The target is a DUF1433 domain-containing protein from Listeria booriae: MHNKNVEEEAYWDKQKERITLFLKYNYEGVDKITFEDTYKLPTGTVGIDGYVNDDKELDFSADIDSGMNFEAGGSTSAKLADMSKKEYRVKKKTVSDILKENNSINN

The starting binder is a nanobody, numbered sequentially along its chain: QVQLQESGGGLVQAGGSLRLSCAASRSVSDFLLTNWYRQPPGMQRELVATITLSGNLVYADSVKGRFTISRDRARNTVYLQMNSLKPEDTGVYYCNAELNLKGSTEVDSYWGQGTQVTVSS

Structure prediction before any mutation:
Amino acid sequence: MHNKNVEEEAYWDKQKERITLFLKYNYEGVDKITFEDTYKLPTGTVGIDGYVNDDKELDFSADIDSGMNFEAGGSTSAKLADMSKKEYRVKKKTVSDILKENNSINN
Amino acid sequence: QVQLQESGGGLVQAGGSLRLSCAASRSVSDFLLTNWYRQPPGMQRELVATITLSGNLVYADSVKGRFTISRDRARNTVYLQMNSLKPEDTGVYYCNAELNLKGSTEVDSYWGQGTQVTVSS
Repeated sequence: MHNKNVEEEAYWDKQKERITLFLKYNYEGVDKITFEDTYKLPTGTVGIDGYVNDDKELDFSADIDSGMNFEAGGSTSAKLADMSKKEYRVKKKTVSDILKENNSINN
Repeated sequence: QVQLQESGGGLVQAGGSLRLSCAASRSVSDFLLTNWYRQPPGMQRELVATITLSGNLVYADSVKGRFTISRDRARNTVYLQMNSLKPEDTGVYYCNAELNLKGSTEVDSYWGQGTQVTVSS
């Protein structure tokens, strides 16, 4: 039996896992992440809003291109952007880059 | 509410090995991420290793090839195997879990109290 609600829950569980890894890897001081509402844009982009450390001024939107998994898309508030690790201030590592760099070393 | 308890820290000479354990009061299969952090003396906590819900493993550059994170679902425990230890690995090691309960809109973060690792030259 095919259950679309189960597939949608699994999709967002996977994206939340990717977004959480992205935030913790690219930013310093990210202790807690709160995901809010999902959204879908007319272009087919989907996403999820959230904030970190119980501080709604440390907010983000994570955008995911149609048919893809989360990588690095979306935006952060200026306050959250100030928490970027020094080496990732200009360019964040995508989730795929994070995983590739770790897998390459262990192969 | 989740409780995390680290154990296995201690004093070890350089080149030695140590295995840290993080016992959880809840199934480790529910954790979106389980992380090991360390705090060297006088410095900020830094991420050391991550195991994700889907089984991906991520390591800090400074520990790649020497440390291995693993998960034992039957014992509700996540491990950090630390080989080829160096004095710069000295610090308090913390277990951290990110939990997204079914039906919840929030990811809750839980921390253990830490276990001391001291690597002597």

All structures and changes in binding described here are computed, and none has been confirmed by measurement.

## Trial 1

The edits are L32H, E98R and E106V. In CDR1, L32 packs against target K16 and E17; in CDR3, E98 forms a salt bridge with target K24 and E106 rests on target T34. With all three introduced, the predicted verdict for binding is impairment. No reliable pose emerges. Arginine facing K24 would replace attraction with repulsion, though the other edits may contribute.

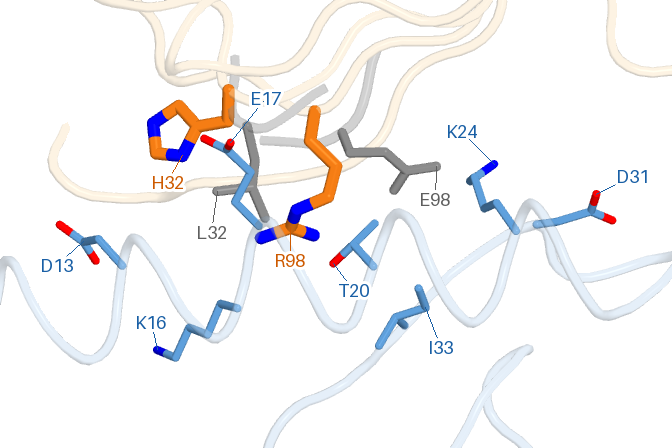
E98R and L32H, overlaid on the earlier pose near target K16, E17 and K24, with old side chains gray, new ones orange and target residues blue. In every panel, a dashed line is a polar contact in that particular model; only those that persist from model to model count as bonds in the text.

## Trial 2

Again from the start, L53K changes a CDR2 residue that grazes target E17, and T105P a CDR3 residue whose backbone hydrogen-bonds to that of target F35. Together they are a large predicted improvement, and both carry forward.

K53 still only grazes E17, and P105 keeps the backbone bond. Binder T50 gains a hydrogen bond to target Y25 and binder V107 packs on target I33, while binder L32 leaves target K16 and binder Y37 and N96 release target K24. Proline may stiffen CDR3 for pairing with the target's strand, but neither edit is tested alone.

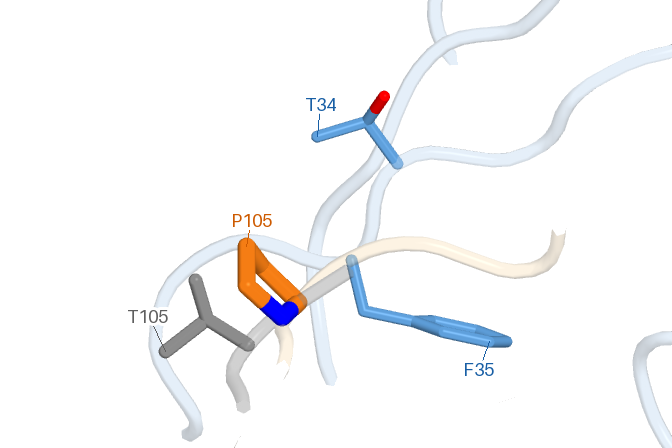
T105P beside target T34 and F35.

## Trial 3

S54P replaces a CDR2 serine that hydrogen-bonds to target E17 through backbone and side chain. E106W replaces a glutamate now salt-bridged to target K32, though also near the like-charged target D54. Next to the best design so far, this variant is predicted to bind much worse. Its placement is uncertain, perhaps because proline cannot donate hydrogen bonds and tryptophan cannot form the salt bridge.

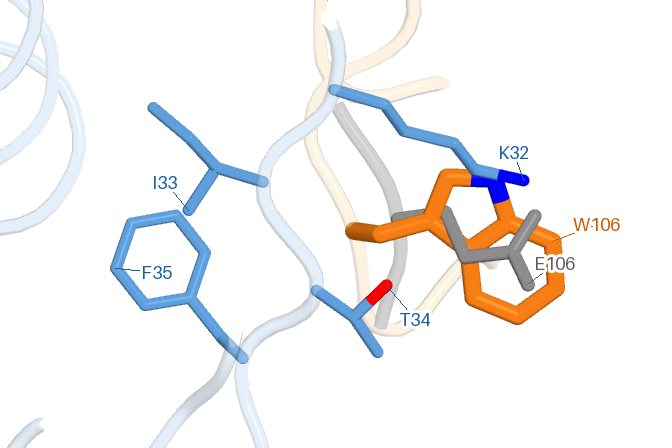
E106W beside target K32 through F35.

## Trial 4

S54E, G55L and Y59V all lie in CDR2. S54 holds target E17, G55 has no lasting contact, and Y59 packs against target N102 and bonds to it through the backbone. These edits make the binder's predicted binding much weaker.

E54 and V59 merely brush their former partners, L55 finds none, and binder K64 loses a hydrogen bond to target E101. An acid is probably a poor replacement for the donor that holds E17, and losing glycine may strain the turn.

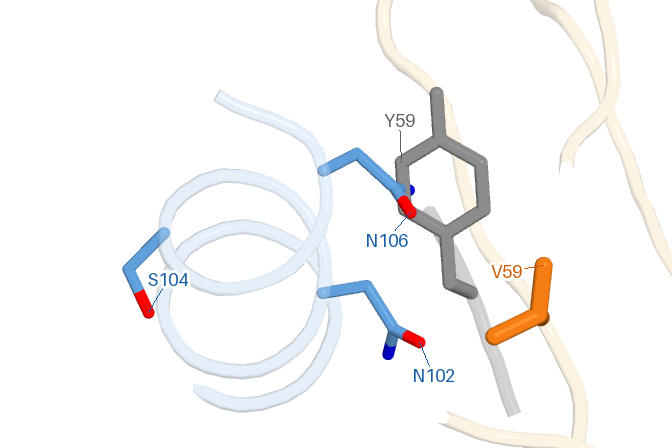
Y59V near target N102, S104 and N106.

## Trial 5

N56K changes a CDR2 residue lying against target L99, and E106H removes the acid paired with target K32. If both are introduced, the expected result is a severe impairment. The complex has no dependable pose. The missing salt bridge is one plausible cause, and a poor fit for lysine beside L99 is another.

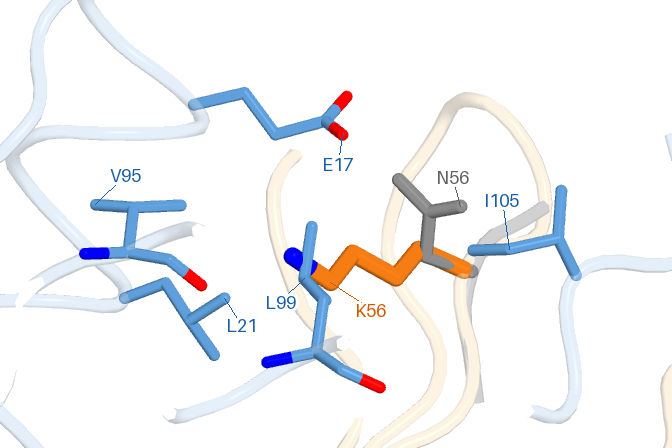
N56K, overlaid on the earlier pose near target E17, L21 and L99.

## Trial 6

Here the edits are L33W, V107N and S109D. L33, in CDR1, packs on target helix residues T20 and L21. V107 pairs its backbone with target I33 and packs against I33 and F35, while S109 touches target D31. Introduced into this binder, the set is a major predicted setback.

No convincing pose is found. Tryptophan may crowd the helix, asparagine puts a polar group on a hydrophobic patch, and aspartate could repel D31.

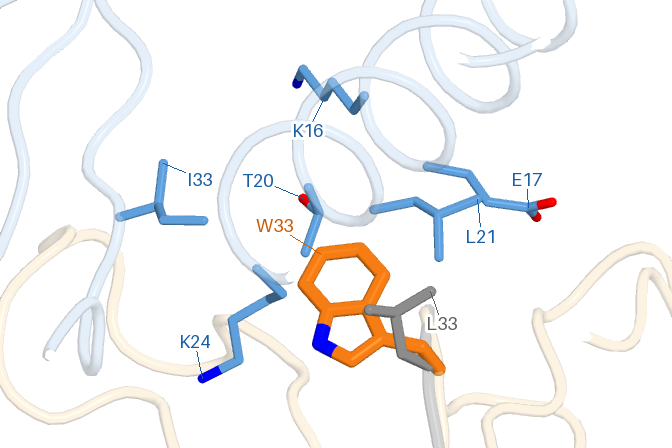
L33W, overlaid on the earlier pose near target T20, L21 and K24.

## Trial 7

S54P returns, at the serine holding target E17, together with K102R at a CDR3 lysine that just reaches target E9. Against the best design so far, the variant binds far worse in the prediction.

R102 gains a salt bridge to target D13, and binder Y37, L47 and T50 add contacts around target K24 and Y25. But P54 only packs against E17, and binder T52 loses its hydrogen bond there too. Binder K64 and E106 also shed contacts. The gains apparently cannot make up for the lost bonds to E17.

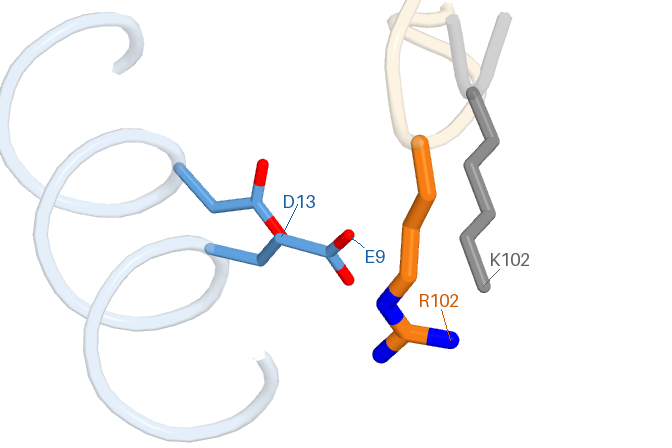
K102R near target E9 and D13.

## Trial 8

L32T alone changes the CDR1 leucine resting on target E17. It makes the binder's modelled binding much poorer, and leaves the pose unresolved. A short, polar, branched side chain probably cannot cover the helix as leucine does, or it may reshape CDR1.

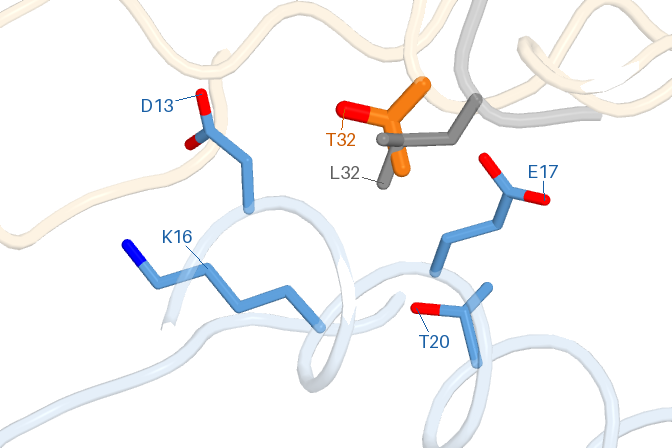
L32T near target K16, E17 and T20.

## Trial 9

Y59N, E98D and D108N come together. Y59 contacts target N102, E98 packs on target T20 and K24 and forms a salt bridge with the latter, and D108 only skims target K32. With these introduced, the predicted verdict is improvement, and all three are kept.

N59 retains the backbone bond to N102 without the ring's packing, and D98 retains the salt bridge. N108 packs against K32 and binder S109 gains a hydrogen bond to K24, although binder V107 loses its packing on target I33. The shorter acid may let more polar groups gather around K24, but the credit cannot be divided.

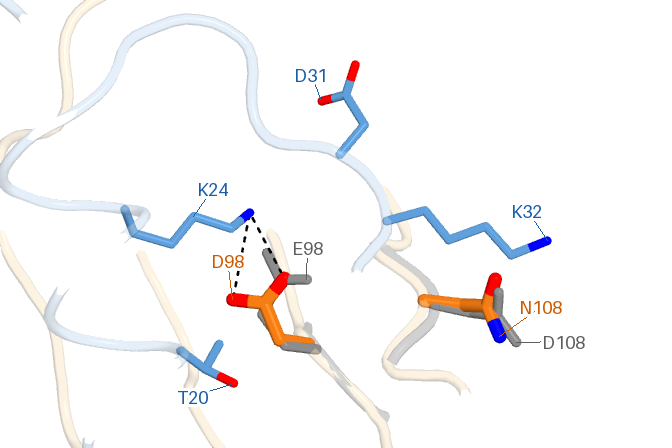
E98D and D108N near target K24, D31 and K32.

## Trial 10

The next edits are L33D, V107Y and S109Y. L33 covers target T20 and L21, V107 lies against target I33 and F35, and S109 now hydrogen-bonds to target K24 and the backbone of target D31. In this binder, the combination is a large computed setback.

The docking is unreliable. Aspartate would bring charge onto a nonpolar contact, and two tyrosines may be too bulky for close strand pairing.

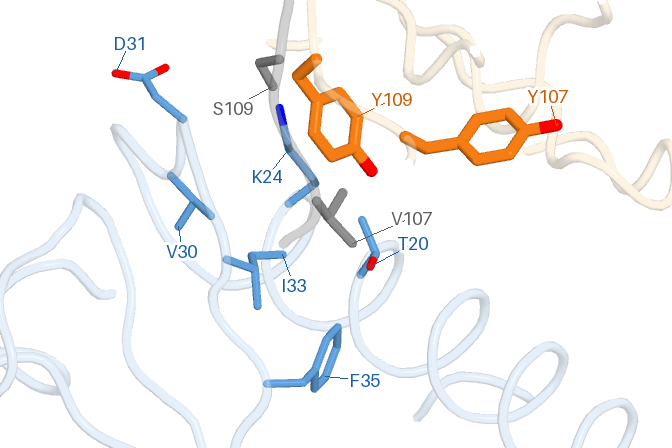
V107Y and S109Y, overlaid on the earlier pose near target K24, D31, I33 and F35.

## Trial 11

T50D replaces a CDR2 threonine that packs against target Y25 and hydrogen-bonds to it. Next to the best design so far, the variant is expected to bind far worse.

D50 loses Y25 and only brushes target L21, while binder D61 and K64 gain salt bridges to target K93 and E101. Burying a carboxylate beside L21 and Y25 probably costs more than those outlying pairs return.

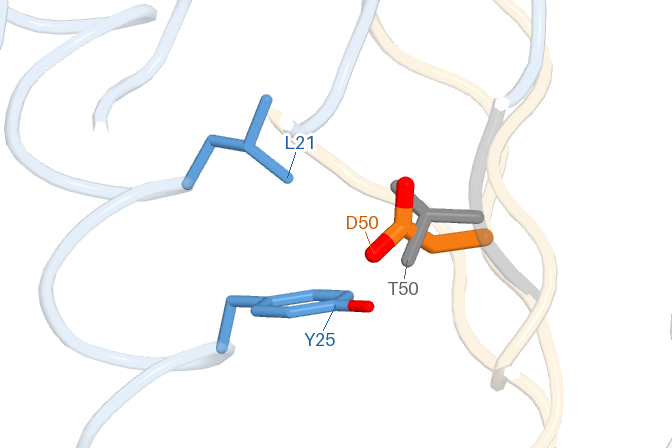
T50D beside target L21 and Y25.

## Trial 12

L32F and T52W change two residues that pack on target E17, and N56K changes the one against target L99. They make the binder's predicted hold on the target much weaker. No pose is trustworthy. Two aromatic rings may overcrowd E17, though N56K, shared with trial 5, is also a suspect.

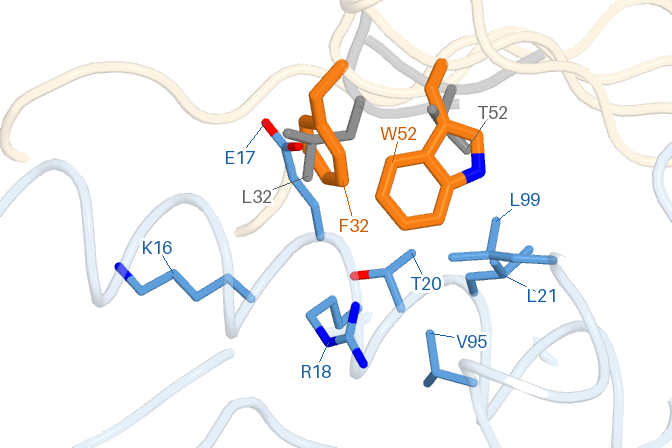
T52W and L32F near target K16, E17, T20 and L21.

## Trial 13

N56D alone puts an acid in place of the asparagine against target L99. If it is introduced, the predicted result is improvement, so it carries forward. D56 keeps the L99 contact and sits near the like-charged target E17. The contacts do not explain the gain.

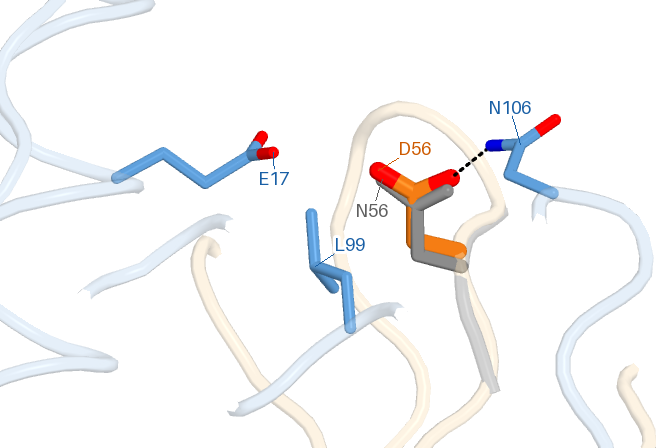
N56D near target E17, L99 and N106.

## Trial 14

N96Y replaces a CDR3 asparagine that hydrogen-bonds to target K24, and E106Q neutralizes the acid paired with target K32. Introduced together, they are a serious predicted setback, with no settled pose. Tyrosine may crowd K24, and glutamine gives up the salt bridge despite its similar shape.

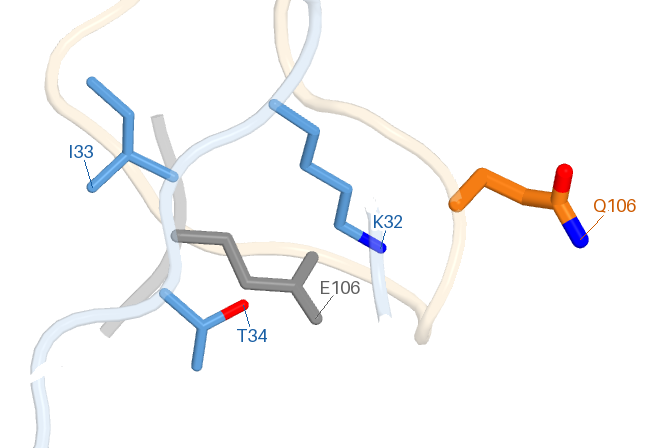
E106Q, overlaid on the earlier pose beside target K32, I33 and T34.

## Trial 15

This trial combines L33T, N108Y and S109A. L33 packs on target T20 and L21, N108 lightly touches target D31 and K32, and S109 bonds to target K24 and D31. Compared with the best design so far, the variant is modelled to bind much worse.

T33 keeps T20 but loses L21, Y108 packs on K32, and A109 loses all the serine's hydrogen bonds. Binder D98 stops packing on K24, while binder Y37 and K64 gain polar contacts with target K24 and E101. The losses at binder positions 33 and 109 seem the likeliest causes.

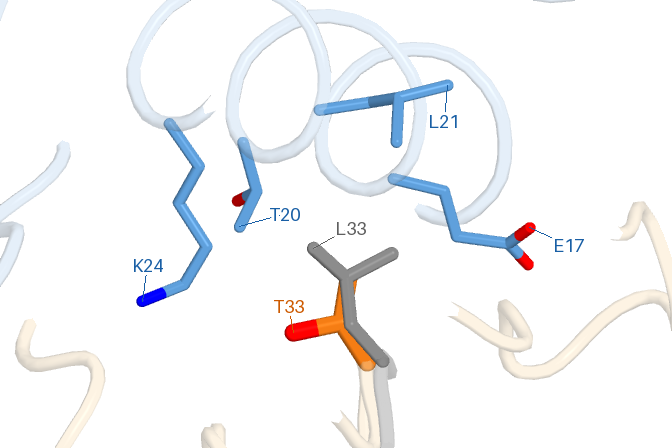
L33T near target T20, L21 and K24.

## Trial 16

N96T alone changes the asparagine bonded to target K24. It makes essentially no difference to predicted binding and is not kept. T96 has no persistent contact, and binder D98 loses its packing on K24. The asparagine's bond thus appears dispensable, so trial 14 more likely reflects tyrosine's bulk or E106Q.

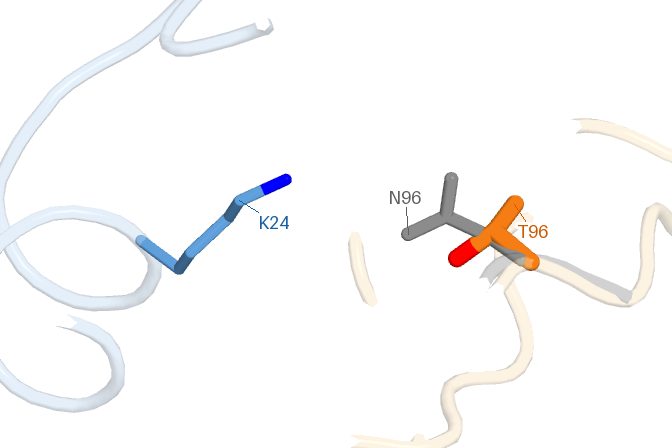
N96T beside target K24.

## The design and its target

The best design overall comes from trial 13. It carries L53K, N56D, Y59N, E98D, T105P and D108N, has a confidently modelled interface, and is predicted to bind far better than the start: QVQLQESGGGLVQAGGSLRLSCAASRSVSDFLLTNWYRQPPGMQRELVATITKSGDLVNADSVKGRFTISRDRARNTVYLQMNSLKPEDTGVYYCNADLNLKGSPEVNSYWGQGTQVTVSS

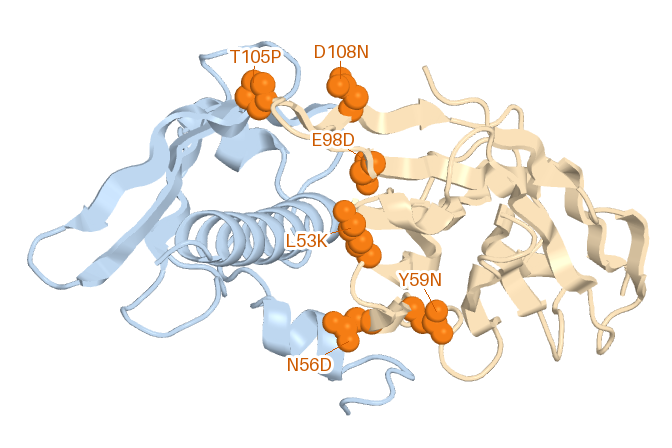
The final complex, with the target pale blue, the binder pale orange and side chains that differ from the start as orange spheres.

Along the target's helix from E17 to Y25, the predictions favor binder leucines at 32 and 33, small hydroxyl residues at 52 and 54 to hold E17, and threonine at 50 against Y25. Binder L47 and V58 add nonpolar cover. Target K24 is best met by an acid at binder 98 and serine at 109, while 96 accepts asparagine or threonine. Aspartate is preferred at binder 56, for unclear reasons.

Along the target's strand, they favor CDR3 backbone pairing through P105, V107 and S109, with valine against target I33 and F35, and binder E106 facing target K32.

The clearest changes to avoid are L32T and T50D, each tested alone. Evidence from combined edits also argues against replacing binder L33, S54, E106, V107 or S109, against lysine at 56, and against bulky rings in these close contacts. New peripheral salt bridges do not appear to compensate for disturbing the central ones' neighbors on the target helix, E17 and Y25.